Target: a bacterial ABC-type quaternary amine transporter.

Target sequence: MKITLKHITKSYGDNPVLTDISLVFESGRFTTLLGPSGCGKTTLLRIIAGLETPDEGEIYFDDTCIFSSSSRLCTPPEKRGLGFVFQDFALWPHMTVFENTAFGLRARGRTKGLEEQVMQALSDVRLTGFEDRYPHQLSGGQQQRVAFARAIAIHPSCILFDEPFSALDAGLREEMRSEVRSLVSQKNITSIFVTHDQLEAMEISDSIIVLDNGRILQQGRPEDIYCSPSRKEVAGFVGHANWLDDSSMVRPENIRIDELHTPGPDYVYMKLPVTSVQFLGEHYEVQVMNGRFPWRIPARQKYTPGTEISLSINRNHIIHF

Starting binder: MKKKKILKEFYESIKFYFGDDEILESLEKIVEKALKNEVDDDEIEEAIEKFYQILEEFFKKQQ

Backbone model:
Amino acid sequence: MKITLKHITKSYGDNPVLTDISLVFESGRFTTLLGPSGCGKTTLLRIIAGLETPDEGEIYFDDTCIFSSSSRLCTPPEKRGLGFVFQDFALWPHMTVFENTAFGLRARGRTKGLEEQVMQALSDVRLTGFEDRYPHQLSGGQQQRVAFARAIAIHPSCILFDEPFSALDAGLREEMRSEVRSLVSQKNITSIFVTHDQLEAMEISDSIIVLDNGRILQQGRPEDIYCSPSRKEVAGFVGHANWLDDSSMVRPENIRIDELHTPGPDYVYMKLPVTSVQFLGEHYEVQVMNGRFPWRIPARQKYTPGTEISLSINRNHIIHF
Amino acid sequence: MKKKKILKEFYESIKFYFGDDEILESLEKIVEKALKNEVDDDEIEEAIEKFYQILEEFFKKQQ
Repeated sequence: MKITLKHITKSYGDNPVLTDISLVFESGRFTTLLGPSGCGKTTLLRIIAGLETPDEGEIYFDDTCIFSSSSRLCTPPEKRGLGFVFQDFALWPHMTVFENTAFGLRARGRTKGLEEQVMQALSDVRLTGFEDRYPHQLSGGQQQRVAFARAIAIHPSCILFDEPFSALDAGLREEMRSEVRSLVSQKNITSIFVTHDQLEAMEISDSIIVLDNGRILQQGRPEDIYCSPSRKEVAGFVGHANWLDDSSMVRPENIRIDELHTPGPDYVYMKLPVTSVQFLGEHYEVQVMNGRFPWRIPARQKYTPGTEISLSINRNHIIHF
Repeated sequence: MKKKKILKEFYESIKFYFGDDEILESLEKIVEKALKNEVDDDEIEEAIEKFYQILEEFFKKQQ
């Protein structure tokens, strides 16, 4: 299902939250809304869900208008055919896995063949045999699988995810991201994912939309957002930016630590003292100060703080704003 | 604080699945008081239990 937003605007009193948002969420794609707290990403997700009403604009699901301020059309949430995964799963502790998974079907009066529909959803998330258990008898990963089963049980064309991995242990997050991504792709489900974690956004997304102060700063593939940030704010928010000055930067991986230099006009050369070094497993991270700007530089070897190191940067890797 | 967040998400879950249904009217006052910190943890637990009772009665009517 393709979702089109046209000129979506929302304020709470005199406080603007979204300003003239026009977006297309392509059918069967995984799109992430990324931005700082208060940027409008959760409000935008809730507007799509029908949990918040925009002040202005239109929303289309494929060719069907589901919201229009000018024609005063607003399709209620239960009739939008969406799935929703809440931040803390929102499992009912007094309901079994079966009853939690059935919740949306029963709420909407879709009880014909209920057992078959629920059991299929549980099979899809690899919870067959768990249907009689309660949430407290489950691991955090199994609880998330129940929340996901509940969302898919209604056969949605689109699932909305509101920071769904934030309650999981770090070890489980990568596994659960991969599994969610695989299943929504297999079912060709349009997915809209809200997070403040740029690493999650980079790993899981077909497309990223960077929001700040209720405005779209940039939209593109993860690679495009990282390698070709359109604005300083995006460059500093996604990945790490080593600033050469107030308007130019280079990514950490494009700085070389060389003891021997071949002279060349296409390179910037500098010598800076090491301020600290951290072991990260697959490499070291060396820190230096370029004037007022702290830099992070990956290294294959350990450097002693206070040691002066030679750095080179190809000029074509410098990003200018 | 954790129970208050759970109660809020349950309310939004009900709103998402039921819309502006009669079931929401009976729950709104309890949620509002909890969100304003006008109730203690025992009152929040009682509110959650009341949610279950209301939902079970609603689901019985569908049979």

All structures and binding outcomes here were computed with a model of the interface, and none was measured.

## Variant 1: Ser13Val

Ser13, in the binder's first helix, lay against target Phe86. Should Ser13Val be adopted, the model predicted, the target would be held more tightly, and this variant became the reference for the next comparison.

Val13 kept Phe86 and also reached target Trp92 and Phe103. Binder Ile14 and Phe16 gained aromatic contacts, while binder Glu9 lost a hydrogen bond to the backbone of target Asp88. A branched hydrocarbon probably suited these aromatic surroundings better than a small hydroxyl group.

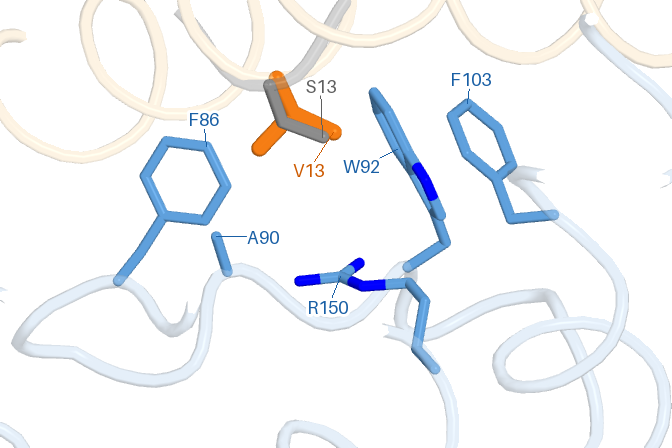
Ser13Val, with the old side chain in gray, the new one in orange, and target Phe86, Ala90, Trp92, Phe103 and Arg150 in blue. In every panel, a dashed line is a polar contact in that particular model; some don't hold up in repeat predictions, and the text doesn't count them.

## Variant 2: Phe16Tyr/Leu55Ile/Gln63Gly

Binder Phe16 sat among target Ala49, Leu51, Leu82, Gly83, Phe84 and Phe86. Leu55, in the third helix, touched target Trp92 and Phe103, and the terminal Gln63 grazed target Arg106. For predicted binding, the combination was severely detrimental, and it was discarded.

The model could not place this binder reliably, so no contacts explain the result. Tyr16 may have pushed a hydroxyl into a nonpolar pocket, or the β-branched Ile55 may have fitted its helix poorly.

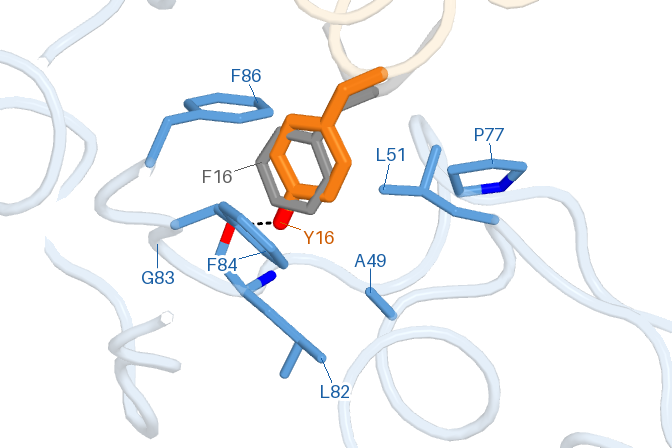
Phe16Tyr with target Ala49, Leu51, Pro77, Leu82, Gly83, Phe84 and Phe86.

## Variant 3: Val13Ala/Lys15Gly

Binder Val13 touched target Phe86, Trp92 and Phe103, while Lys15 rested on target Leu51 and hydrogen-bonded to its backbone. Versus the reference, the variant was predicted to bind worse and was dropped.

Ala13 no longer reached Phe103, and Gly15 lost the hydrogen bond and only brushed target Leu51 and Pro77. Both replacements removed contact surface, and glycine tends to loosen a helix, so either could have been responsible.

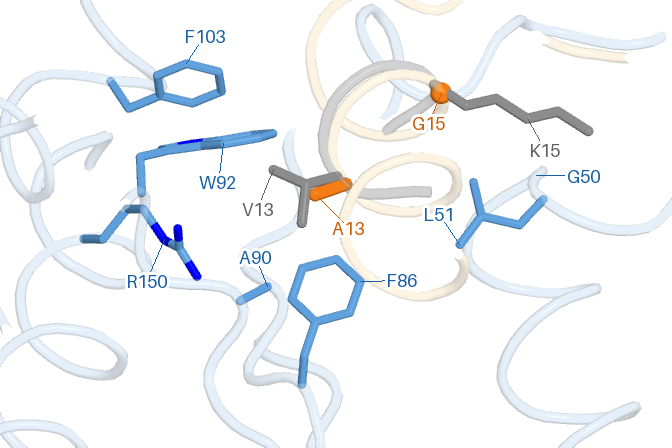
Val13Ala/Lys15Gly with target Gly50, Leu51, Phe86, Ala90, Trp92, Phe103 and Arg150.

## Variant 4: Tyr17Pro/Tyr52Phe

Tyr17, at the end of the binder's first helix, contacted target Phe103, Gly104 and Arg150. Tyr52, in the third helix, lay along target Trp92, Pro93 and His94. In the model, this variant performed far worse than the reference and was not kept.

No dependable bound arrangement emerged. Proline was the likelier cause, since it removed a large ring and cannot donate a helical backbone hydrogen bond, whereas Phe52 lacked only a hydroxyl.

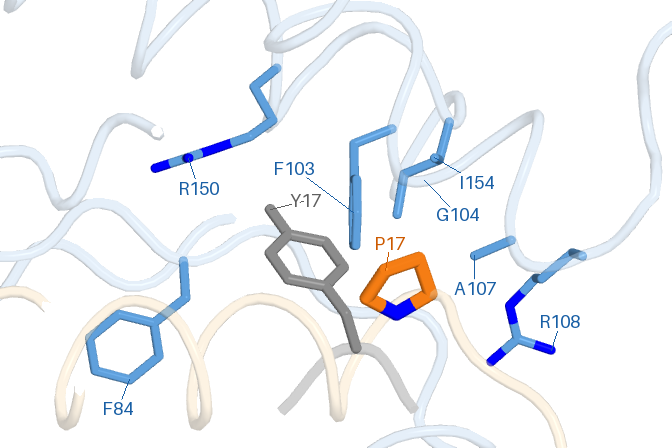
Tyr17Pro with target Phe84, Phe103, Gly104, Ala107, Arg108, Arg150 and Ile154.

## Variant 5: Glu12Tyr/Gly19Met

Binder Glu12 formed a salt bridge with target Arg46, and Gly19, in the loop after the first helix, made only slight contact with target Glu78. The prediction was that these replacements left binding essentially unchanged, so the reference stood.

Tyr12 lay against target Arg46, Leu51 and Phe86 and hydrogen-bonded to target Glu52, while Met19 leaned on Glu78. These contacts may have merely compensated for the lost salt bridge.

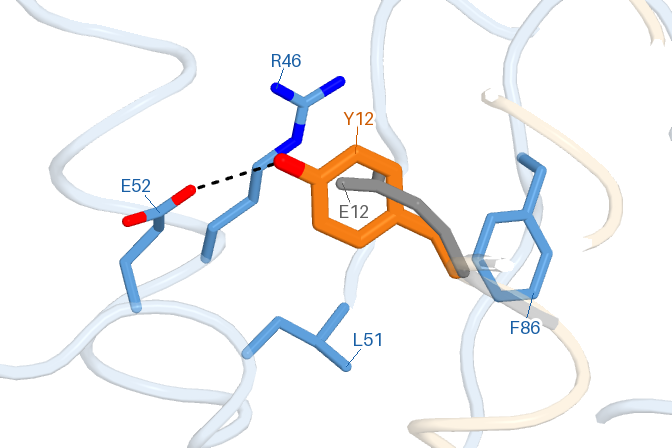
Glu12Tyr with target Arg46, Leu51, Glu52 and Phe86.

## Variant 6: Glu12Leu/Lys15Arg/Phe16Leu

In the binder's first helix, Glu12 paired with target Arg46, Lys15 bonded to the backbone of target Leu51, and Phe16 occupied the pocket by target Phe84. With these replacements, computed binding stayed about where it was, and none was carried forward.

Leu12 traded the salt bridge for contact with target Leu51 and Phe86, and Arg15 did what lysine had done. Leu16 kept target Leu51, Phe84 and Phe86, lost the rest of the pocket, and made a backbone hydrogen bond to target Arg108. The pocket apparently did not require an aromatic ring.

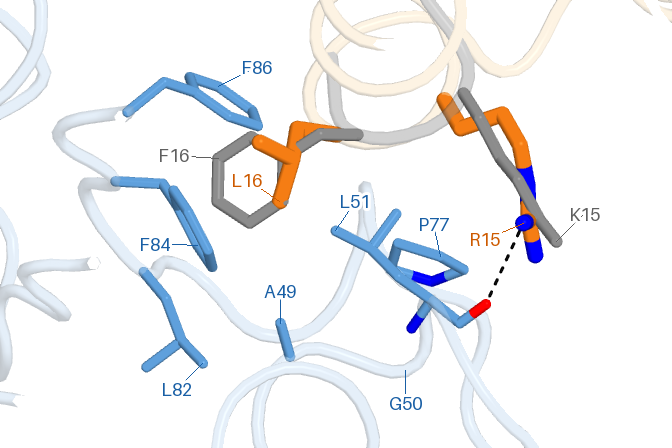
Phe16Leu/Lys15Arg with target Ala49, Gly50, Leu51, Pro77, Leu82, Phe84 and Phe86.

## Variant 7: Tyr52Phe/Gln62Glu

Binder Tyr52 covered target Trp92, Pro93 and His94, and Gln62 hydrogen-bonded to the backbone of target Arg106. Were this pair adopted, the target would be expected to be held about equally tightly, so the reference was retained.

Phe52 preserved the ring's contacts, while Glu62 had no lasting contact with the target. Neither the hydroxyl nor the glutamine's bond seemed essential, which strengthened the case against Pro17 in variant 4.

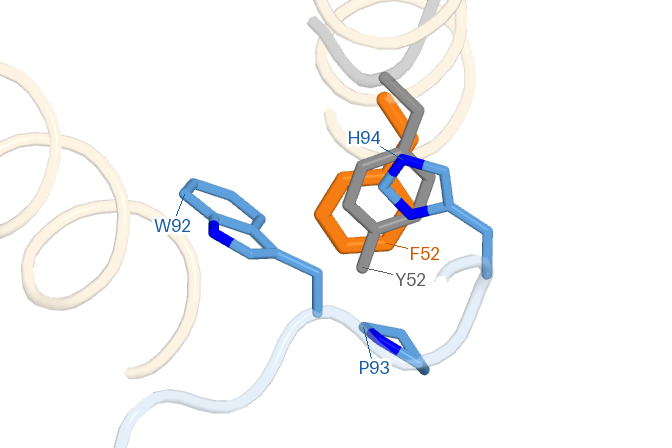
Tyr52Phe with target Trp92, Pro93 and His94.

## Variant 8: Val13Ile/Tyr52His

Binder Val13 met target Phe86, Trp92 and Phe103, and Tyr52 spanned target Trp92 to His94. For modelled binding, the replacements were roughly neutral and were not taken up.

Ile13 kept Phe86 and Phe103 but exchanged Trp92 for target Ala90, and His52 retained only His94. Position 13 seemed to accept either branched hydrocarbon, although opposing effects of the two replacements could not be excluded.

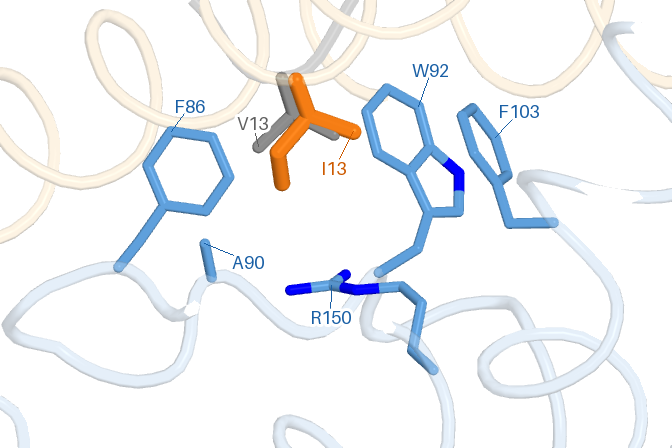
Val13Ile with target Phe86, Ala90, Trp92, Phe103 and Arg150.

## Variant 9: Phe18Ile

Phe18, just past the binder's first helix, rested against target Phe103 and Ala107. Compared with the reference, Phe18Ile was predicted to bind better and took its place.

Ile18 itself only skimmed target Glu78, Phe103 and Ala107. Elsewhere, binder Ile6, Glu9 and Phe10 gained contacts with target Pro93, Ala90 and Leu91, respectively, while others were lost, including the hydrogen bond from binder Lys15. The smaller side chain may have let the helix settle differently, but its own contacts did not explain the gain.

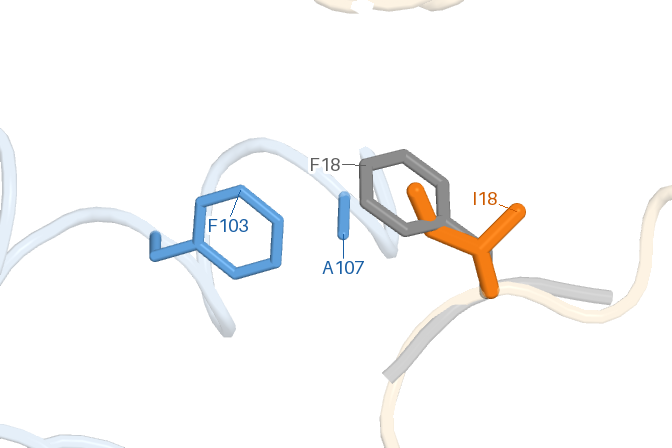
Phe18Ile with target Phe103 and Ala107.

## Variant 10: Ile6Val/Glu12Gly/Glu49Gln

Binder Ile6 touched target Pro93, Glu12 engaged target Arg46 and Phe86, and Glu49 had no consistent partner. Against the target, the variant was computed to perform on par with the reference and was set aside.

Val6 and Gln49 made no persistent contacts, and Gly12 only grazed target Leu51 and Phe86. Binder Lys15 regained its hydrogen bond to Leu51. The salt bridge to Arg46 again looked dispensable, even with no side chain in its place.

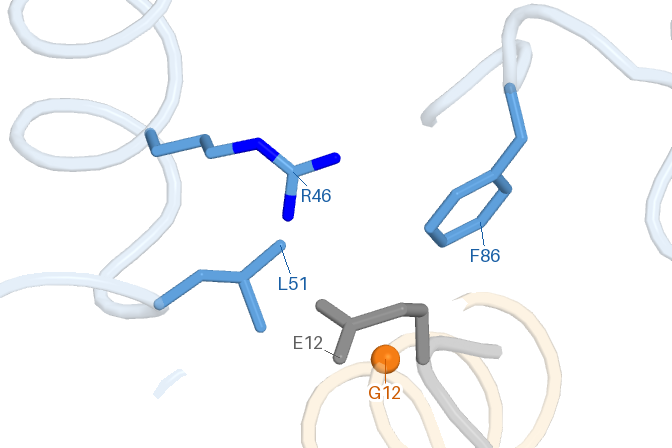
Glu12Gly with target Arg46, Leu51 and Phe86.

## Variant 11: Phe16Leu/Glu25Asn

Binder Phe16 still filled the pocket running from target Ala49 and Leu51 to Phe84 and Phe86, while Glu25, in the second helix, had no regular target contact. The model suggested that the pair strengthened binding, and it became the reference.

Leu16 touched Leu51, Phe84 and Phe86 and made a backbone hydrogen bond to target Arg108, while Asn25 stayed off the interface. Binder Glu9 gained contact with Phe86 and recovered its bond to the backbone of target Asp88. Leu16 had also appeared in the neutral variant 6, so any benefit may have depended on its surroundings, and a contribution from Asn25 could not be ruled out.

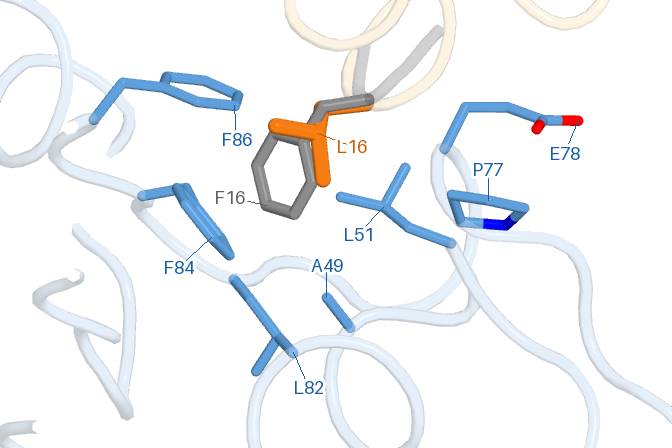
Phe16Leu with target Ala49, Leu51, Pro77, Glu78, Leu82, Phe84 and Phe86.

## Variant 12: Ile48Val/Phe58His/Phe59Leu

In the binder's third helix, Ile48 touched target Trp92 and Pro93, Phe58 brushed target Ala107, and Phe59 lay on target Phe103, Arg106 and Ala107. With this trio, predicted binding remained much the same, and the reference did not change.

Val48 kept only Trp92, His58 remained marginal, and Leu59 preserved the contacts of the phenylalanine. Hydrophobic bulk seemed sufficient at position 59, with or without a ring.

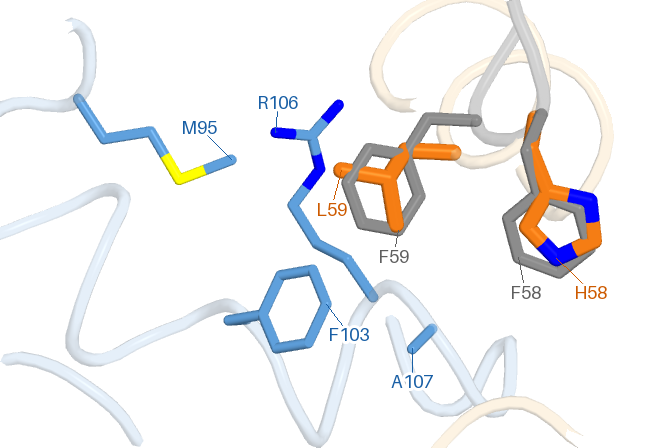
Phe59Leu/Phe58His with target Met95, Phe103, Arg106 and Ala107.

## Variant 13: Gly19Arg/Glu49Gln

Binder Gly19 lay at the edge of target Glu78, and Glu49 now touched and hydrogen-bonded to target His94. If these replacements were adopted, the target was predicted to be held more weakly, so they were rejected.

Arg19 rested on Glu78 without forming a salt bridge, and Gln49 kept the interactions with His94. Binder Ile6 lost target Asp88, and Ile48 lost target Trp92. The cause was unclear, since both Met19 and Gln49 had appeared in neutral variants.

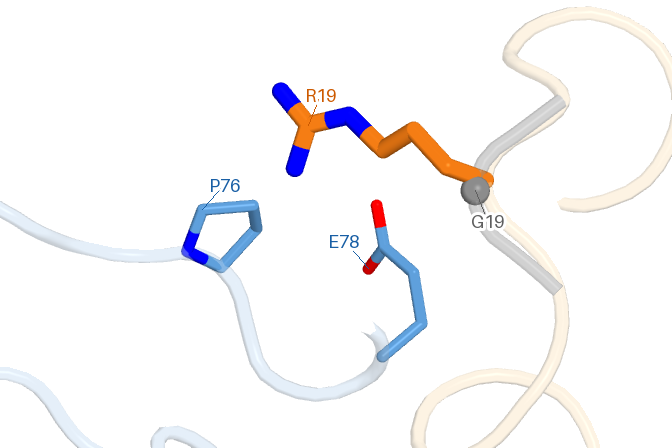
Gly19Arg with target Pro76 and Glu78.

## Variant 14: Glu12Leu/Phe51Met/Glu56Met

Binder Glu12 bridged to target Arg46 and touched target Leu51 and Phe86. In the third helix, binder Phe51 lay on target Trp92, and Glu56 had no stable contact. For predicted binding, the combination was beneficial, and it became the reference.

Leu12 made nonpolar contacts with Arg46, Leu51 and Phe86. Met51 only skimmed Trp92, and Met56 brushed target Met95 and Arg106. Binder Tyr52 gained Trp92 and Lys15 gained target Leu51 and Pro77, while Leu16 lost Leu51 and Phe86. Removing two charges near a largely hydrophobic surface may have helped, but no replacement was isolated, and Leu12 had brought no evident gain in variant 6.

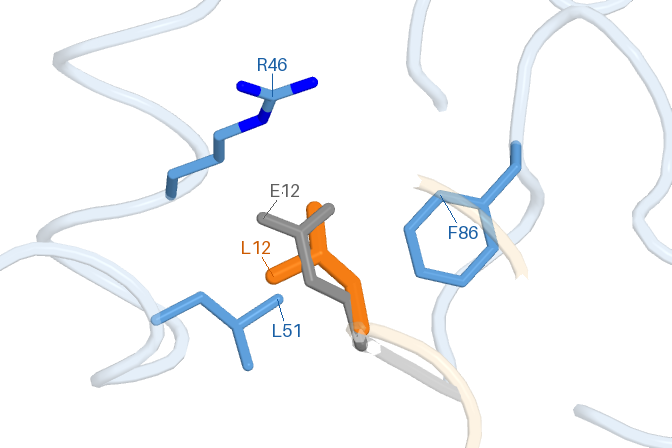
Glu12Leu with target Arg46, Leu51 and Phe86.

## Variant 15: Phe10Leu/Ile14Val

Binder Phe10 lay across target Ala90, Leu91 and Trp92, and Ile14 also touched Trp92. Against the target, this variant was predicted to perform better than the reference, and both replacements were kept.

Leu10 and Val14 retained the same partners. Binder Leu16 recovered target Leu51 and Phe86, and Ile18 settled against target Phe103, although Lys15 lost its contacts. Trimming the side chains around Trp92 may have seated the helix more closely, though neither replacement was tested alone.

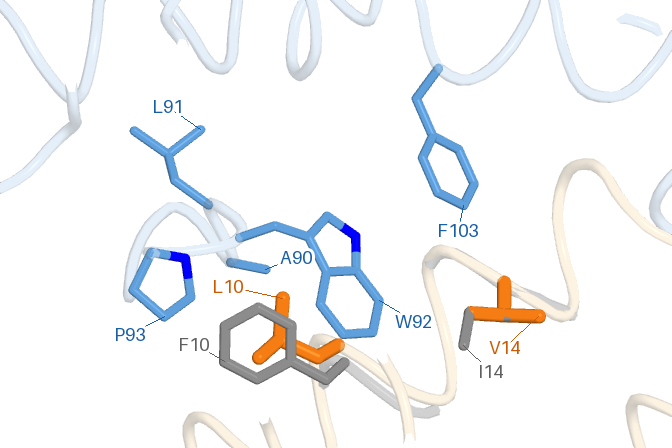
Phe10Leu/Ile14Val with target Ala90, Leu91, Trp92, Pro93 and Phe103.

## Final design

Variant 15 was the best overall, with a confidently modelled interface and predicted binding far better than that of the starting binder. It carried Phe10Leu/Glu12Leu/Ser13Val/Ile14Val/Phe16Leu/Phe18Ile/Glu25Asn/Phe51Met/Glu56Met.

Final binder: MKKKKILKELYLVVKLYIGDDEILNSLEKIVEKALKNEVDDDEIEEAIEKMYQILMEFFKKQQ

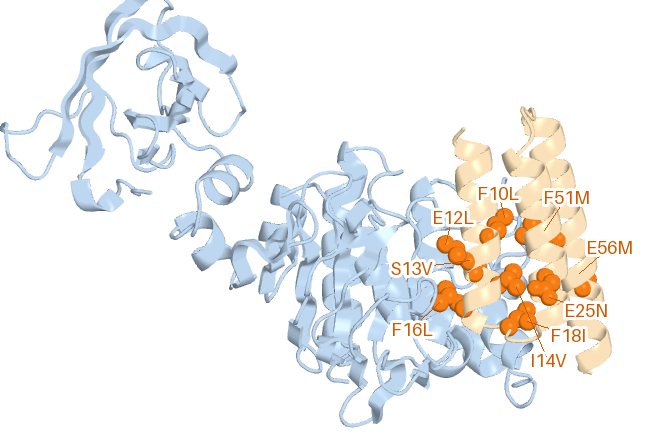
The whole final complex, with the target in pale blue, the binder in pale orange, and side chains that differ from the start as orange spheres.

## What the predictions favored

The predictions favored a hydrophobic face, formed by the binder's first and third helices, over target Phe86, Trp92 and Phe103. Binder position 13 did best with valine, with isoleucine apparently tolerated. Medium-sized aliphatic residues suited the positions around it: leucine at 10, 12 and 16, valine at 14 and isoleucine at 18. Of these preferences, only Val13 and Ile18 were tested singly.

Binder Tyr17 and Leu55 remained against target Phe103 and were never replaced without a large predicted loss, though always alongside other changes. Position 52 accepted several rings near target His94, and position 59 accepted phenylalanine or leucine. At the rim, binder Lys5 and Glu9 supplied polar contacts to target Asp88, while the salt bridge to target Arg46 appeared unnecessary.

The predictions argued against proline at binder position 17 and, less specifically, against the combinations Phe16Tyr/Leu55Ile/Gln63Gly, Val13Ala/Lys15Gly and Gly19Arg/Glu49Gln.